Mutations in a minibinder against a BON domain-containing protein

Target, a BON domain-containing protein from Planctomycetia (possibly a single domain of it): MTTSSINDVQPRAQSALDSSPIYDLHDLHVDRQGKTLLISGSVSSFYHKQLAQEAVRSVCDGIEVINSIRVE

Starting binder, 92 residues: SSEKIERVVERLAEKVREKLGDEEVVEKVREDAREALIDYENGKAPDYKEQYELFKAALKTQNGKYSQIFFILDGKIKVLIGGEEIEVEINQ

Co-folded model of the target and the binder:
């Protein structure tokens, strides 16, 4: 039941972050909001913020990604 | 310097406004560009030359306005946003 969707991009995006070799990305969260994915949480640098965004974008085609990650 | 960073951010934001015309997007560009420039001045930035080629090549058909990608190369800050590549000089 949970894997029957053809375009189930939110779990794939979350998995991309959770499986990243970069530990900063492991506490980030992806929510689906209609036709967009929202990334939230905190990272230690702007570099990590962009890496997280691009990891999510790499597994979703044609879906807008909103990067709301905070840099601390 | 904080004043220099704000001048650069303001110049970049104005160019984004000219191209995209979305004030909410412009404000996000201000915030993100400021963060990128602070990291750059503090020596925490990556090798943006390698990152630029990787991310530019990986830019897909989605040209979202809230998925901005910033690079600082050759004395310029560049943003890939909404299908546009916009840049300004840092040392003006």
């Amino acid at each position: 039941m949970t894997t029957s969707s053809i375009n189930d991009v939110q779990p794939r995006a979350q998995s991309a972050l959770d499986s990243s070799p970069i530990y900063d990305l492991h506490d980030l969260h992806v929510d689906r909001q209609g036709k967009t994915l929202l990334i939230s949480g905190s990272v230690s640098s702007f570099y990590h913020k962009q890496l997280a965004q691009e990891a999510v974008r790499s597994v979703c085609d044609g879906i807008e990604v909103i990067n709301s990650i905070r840099v601390e | 310097s904080s004043e220099k960073i704000e001048r650069v951010v303001e110049r970049l934001a104005e160019k984004v406004r000219e191209k995209l015309g979305d004030e909410e997007v412009v404000e996000k560009v201000r915030e993100d560009a400021r963060e990128a420039l602070i990291d750059y001045e503090n020596g925490k930035a990556p090798d943006y030359k390698e990152q630029y080629e990787l991310f530019k090549a990986a830019l897909k058909t989605q040209n979202g306005k809230y998925s901005q990608i910033f690079f600082i190369l050759d004395g310029k800050i560049k943003v890939l946003i909404g299908g546009e590549e916009i840049e300004v000089e840092i040392n003006q």

The site spans helical target residues, including Phe46, Tyr47, Lys49, Gln50, Gln53, Glu54 and Arg57, the strand from Val65 to Asn67, and nearby loops. The binder meets it with helices 2 and 3, its loops and strand 1. No experiment stands behind these structures or outcomes; all are computed predictions. Each design mutates the running best, initially the starting binder.

1. Binder Ala36, in helix 2 against target Phe46, becomes Phe. This mutation is predicted to strengthen binding. Phe36 also lies against target Phe46, probably covering more of the ring, and binder Glu35 gains a hydrogen bond to the target's Val71 backbone. This design becomes the running best.

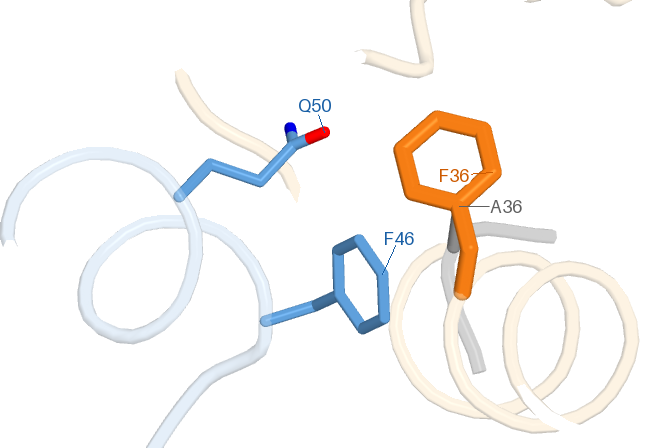
Ala36 to Phe, with the old side chain gray, the new one orange, and target Phe46 and Gln50 blue. Each close-up shows one of several predicted models, with close polar atoms joined by dashes; a bond that most other predictions lack is treated as absent in the text.

2. Binder Glu35 becomes Gln. This helix 2 glutamate touches target Phe46 and Val71 and forms a salt bridge with Lys49. If this mutation were made, binding would probably be about the same. Gln35 keeps the packing but loses the salt bridge and the Val71 hydrogen bond, suggesting that both are dispensable. Glu35 stays.

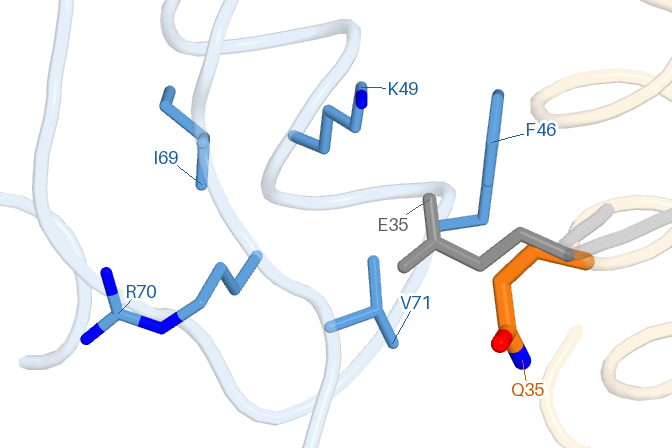
Glu35 to Gln, beside target Phe46, Lys49 and Val71.

3. Binder Phe36, against target Phe46, becomes Val, and loop residue Gln62, whose backbone bonds to target Arg57, becomes Asp. If we introduce both, we expect much looser binding. The binder cannot be placed reliably. Valine may be too short to cover the ring, though Asp62 could also be responsible.

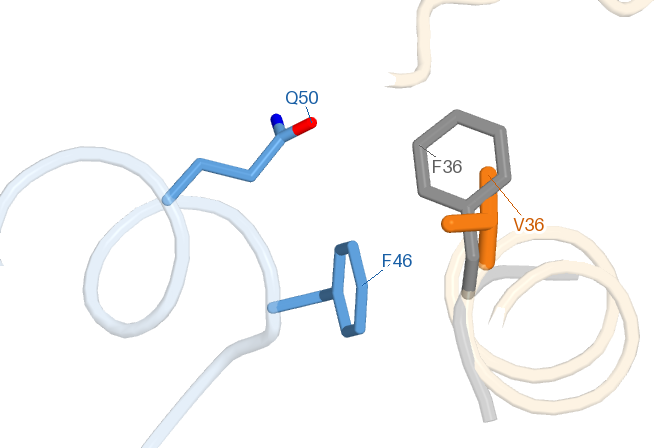
Phe36 to Val, beside target Phe46 and Gln50.

4. In the binder's loops, Pro46 becomes Asp and Tyr66 becomes Leu. The proline rests on target Tyr47, the tyrosine on target Glu64 and Ile66. Relative to the running best, the pair makes the predicted interaction far weaker. No dependable complex emerges, perhaps because packing suffers at either site.

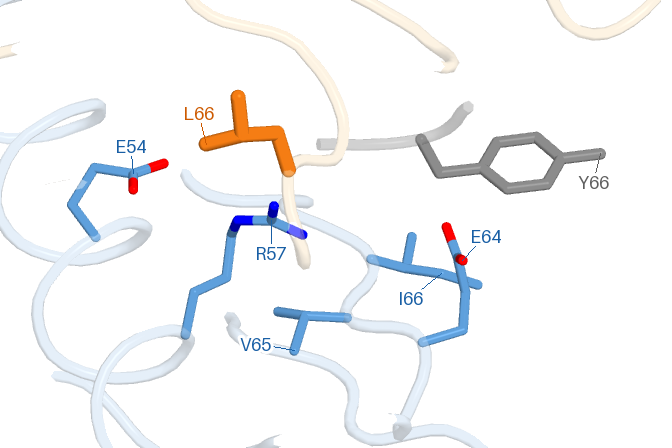
Tyr66 to Leu, overlaid on the earlier pose near target Glu64 and Ile66.

5. Binder Lys28 becomes Met and Glu50 becomes Lys. Lys28, in helix 2, bonds to the target's Asn67 backbone near like-charged target Lys49; Glu50, in helix 3, touches target Tyr47. The pair is predicted to weaken binding. Met28 only grazes target Ile66, and Lys50 finds no lasting partner. The lost contacts may outweigh any relief from repulsion.

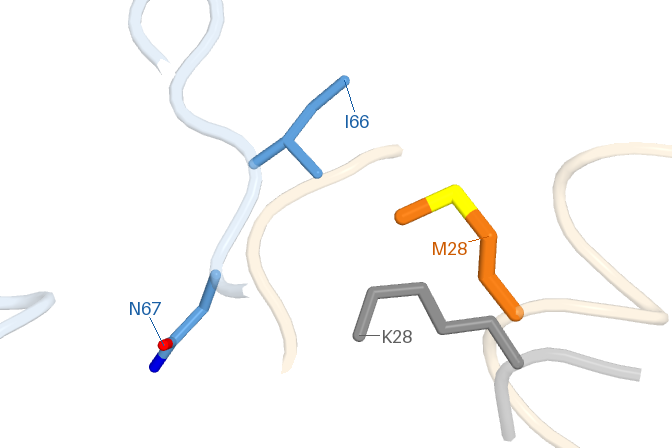
Lys28 to Met, beside target Ile66 and Asn67.

6. Binder Leu54 becomes Arg and Thr61 becomes Asn. Leu54, in helix 3, sits among target Tyr47, Gln50, Leu51 and Glu54, while the loop threonine hydrogen-bonds to target Arg57. If both mutations were made, binding would probably be severely compromised. The binder's position becomes uncertain. Putting a charge in the leucine's place is a plausible cause, but is not tested alone.

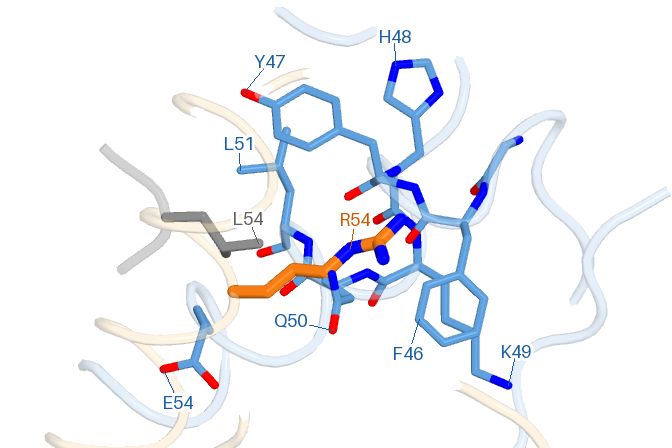
Leu54 to Arg, overlaid on the earlier pose near target Tyr47, Gln50, Leu51 and Glu54.

7. Binder Asp32, which reaches from helix 2 to target Phe46 and forms a salt bridge with Lys49, becomes Tyr. If we introduce this, we expect much looser binding. Tyr32 trades those contacts for a hydrogen bond to the target's Asn67 backbone. A small acid probably fits here better than a bulky ring.

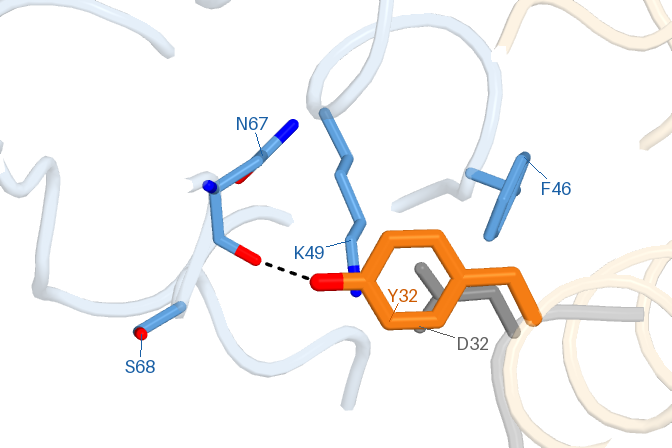
Asp32 to Tyr, beside target Phe46, Lys49 and Asn67.

8. Binder Ser67, a loop residue that touches target Gln53 and bonds to the Val65 backbone, becomes Leu. Relative to the running best, this makes the modelled interaction far weaker. No reliable arrangement results. A bulky nonpolar group may leave the surrounding polar atoms without partners.

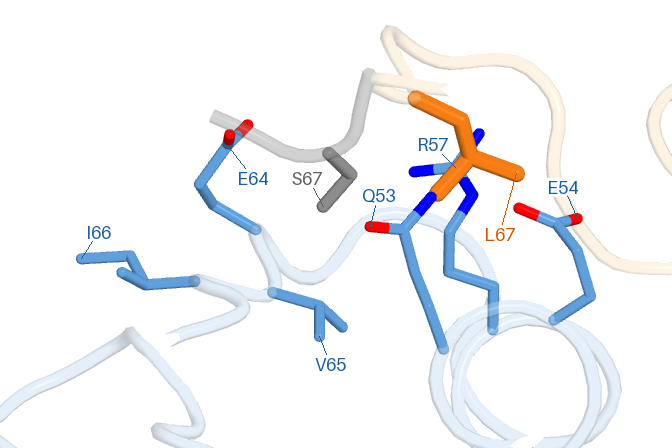
Ser67 to Leu, overlaid on the earlier pose near target Gln53 and Val65.

9. The same binder Ser67, next to target Gln53 and Val65, becomes Glu. The mutation is predicted to leave binding roughly as is. Glu67 touches both and forms a salt bridge with target Arg57, which loses its hydrogen bond to binder Thr61. Gains and losses may cancel, and Ser67 stays.

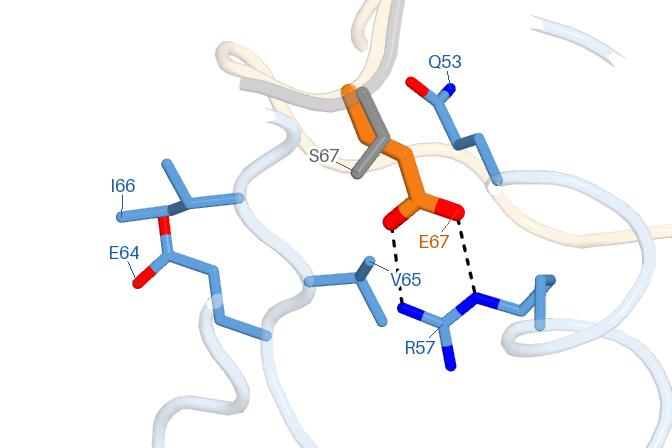
Ser67 to Glu, beside target Gln53, Arg57 and Val65.

10. Binder Phe36, a packing partner of target Phe46, becomes Gln. If this mutation were made, binding would probably be badly compromised. The model settles on no clear complex. A polar amide is likely a poor cover for the target's ring.

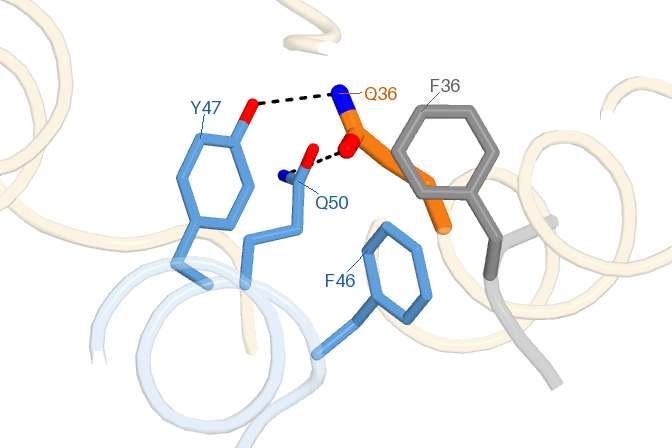
Phe36 to Gln, beside target Phe46, Tyr47 and Gln50.

11. Binder Phe36, still against target Phe46, becomes Ser. If we introduce this, we expect far looser binding. The binder's placement is again unreliable, presumably because serine offers neither bulk nor hydrophobic surface.

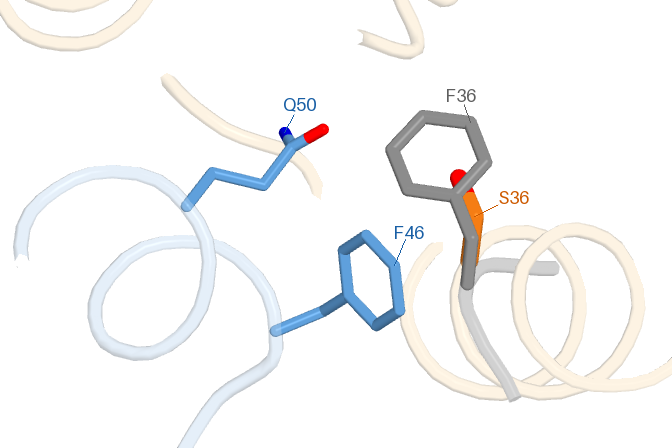
Phe36 to Ser, overlaid on the earlier pose near target Phe46 and Gln50.

12. Binder Glu35, in contact with target Phe46, Lys49 and Val71, becomes Asn. Relative to the running best, this makes the computed interaction much weaker. No trustworthy contacts can be read. Since neutral Gln is tolerated, the shorter reach is a likelier cause than the lost charge.

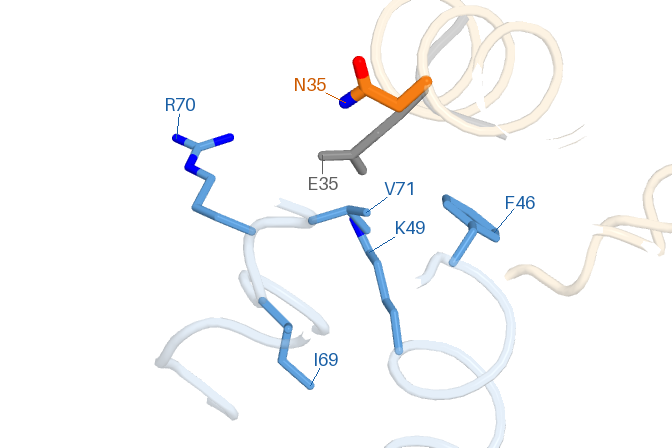
Glu35 to Asn, overlaid on the earlier pose near target Phe46, Lys49 and Val71.

13. Binder Gln62, whose backbone bonds to target Arg57, becomes Asn. This leaves predicted binding about as is. Asn62 holds no persistent contact, but binder Ser67 picks up a hydrogen bond to target Arg57, which may compensate. Gln62 stays.

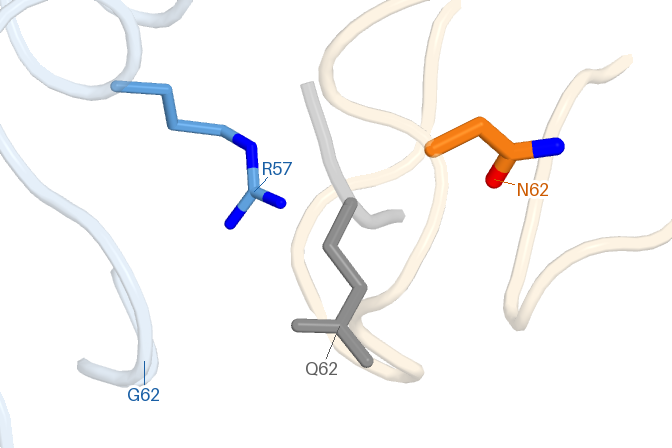
Gln62 to Asn, beside target Arg57 and Gly62.

14. Binder Phe36, on target Phe46, becomes Tyr. If this mutation were made, binding would probably be little changed. Tyr36 keeps the contact, suggesting that the ring does the work and the hydroxyl adds little. Phe36 stays.

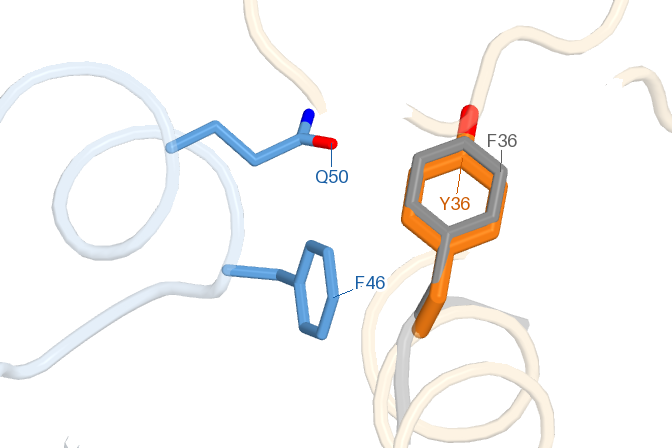
Phe36 to Tyr, beside target Phe46 and Gln50.

15. Binder Ile69, in strand 1 against target Glu54, becomes Tyr. If we introduce this, we expect tighter binding. Tyr69 lies across target Gln53 and Glu54 and hydrogen-bonds to the latter. A broad ring with a polar tip probably suits this polar helix face. This design becomes the running best.

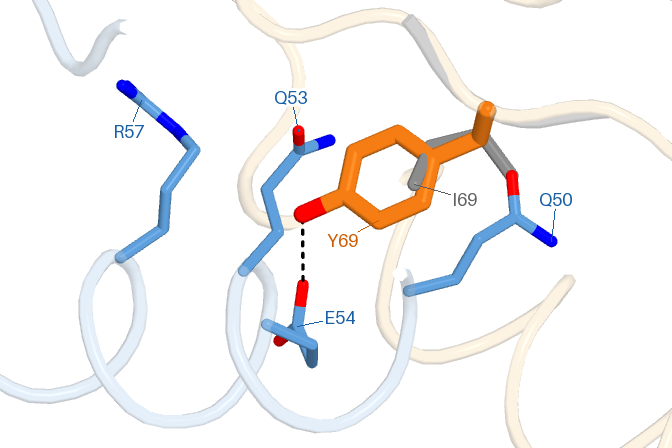
Ile69 to Tyr, beside target Gln50, Gln53 and Glu54.

16. Binder Ser67 becomes Thr and its loop neighbour Gln68 becomes Pro. The serine contacts target Gln53 and Val65, and the glutamine's backbone bonds to Gln53. Relative to the running best, the predicted interaction is neither clearly stronger nor weaker. Thr67 shifts to target Arg57 and Pro68 keeps the backbone bond, so the glutamine side chain seems dispensable. The pair is not kept.

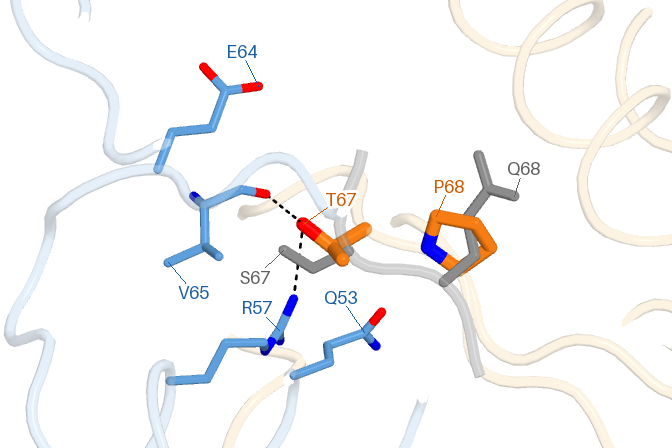
Ser67 to Thr and Gln68 to Pro, beside target Gln53, Arg57 and Val65.

17. Binder Phe36, on target Phe46, becomes Leu, and Gln68, backbone-bonded to target Gln53, becomes Pro. The pair is predicted to strengthen binding. Both keep their partners, so their contacts do not explain the gain. Leucine may fit better, or proline may stiffen the loop; neither is tested alone. This design becomes the running best.

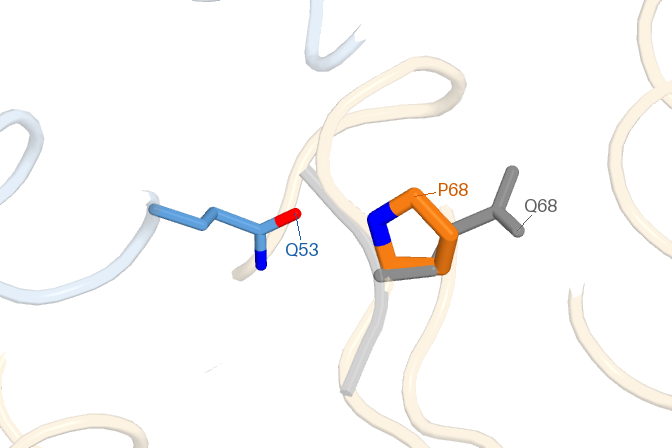
Gln68 to Pro, beside target Gln53.

18. Binder Lys44, a loop residue bonded to the target's Ser44 backbone, becomes Tyr, and Ala58, in helix 3 against target Glu54, becomes Asn. If both mutations were made, binding would probably be compromised. Tyr44 and Asn58 merely brush target Ser45 and Glu54, respectively, and binder Leu54 loses target Tyr47, Gln50 and Leu51. Either mutation may unseat helix 3.

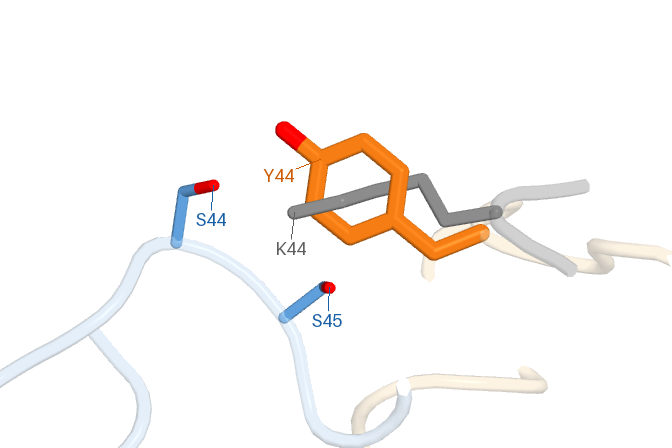
Lys44 to Tyr, beside target Ser44 and Ser45.

Design 17 is the best overall and is predicted to bind far better than the start, with a confidently modelled interface. It carries Ala36 to Leu, Gln68 to Pro and Ile69 to Tyr.

Final binder: SSEKIERVVERLAEKVREKLGDEEVVEKVREDARELLIDYENGKAPDYKEQYELFKAALKTQNGKYSPYFFILDGKIKVLIGGEEIEVEINQ

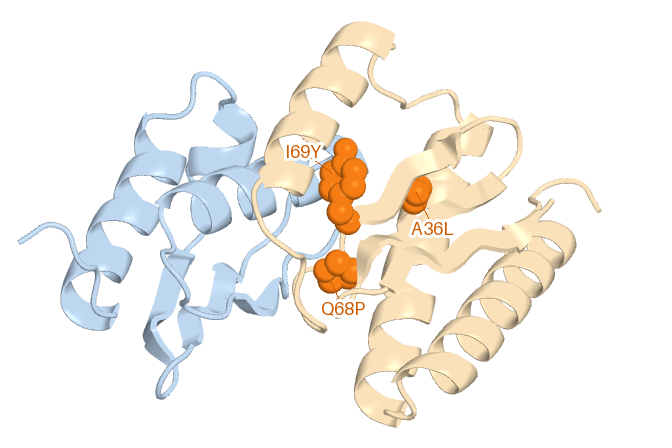
The final complex, with the target pale blue, the binder pale orange and side chains that differ from the start as orange spheres.

The predictions favor a binder that surrounds target Phe46. Binder position 36 needs a large, mostly hydrophobic side chain: Phe, Tyr, or Leu alongside Pro68. Nearby, they favor the small acid Asp32, paired with target Lys49, and the length of Glu or Gln at 35. Along the target's helix, they favor Tyr at binder position 69 and a polar residue at 67. Binder Pro46, Leu54, Tyr66 and Phe70 supply further packing, though none is mutated alone.

The mutations to avoid in the binder are Gln or Ser at 36, Asn at 35, Tyr at 32 and Leu at 67. Paired mutations also suggest caution with charges at 46 and 54, and with removing Lys28 or Lys44, which bond to the target's backbone.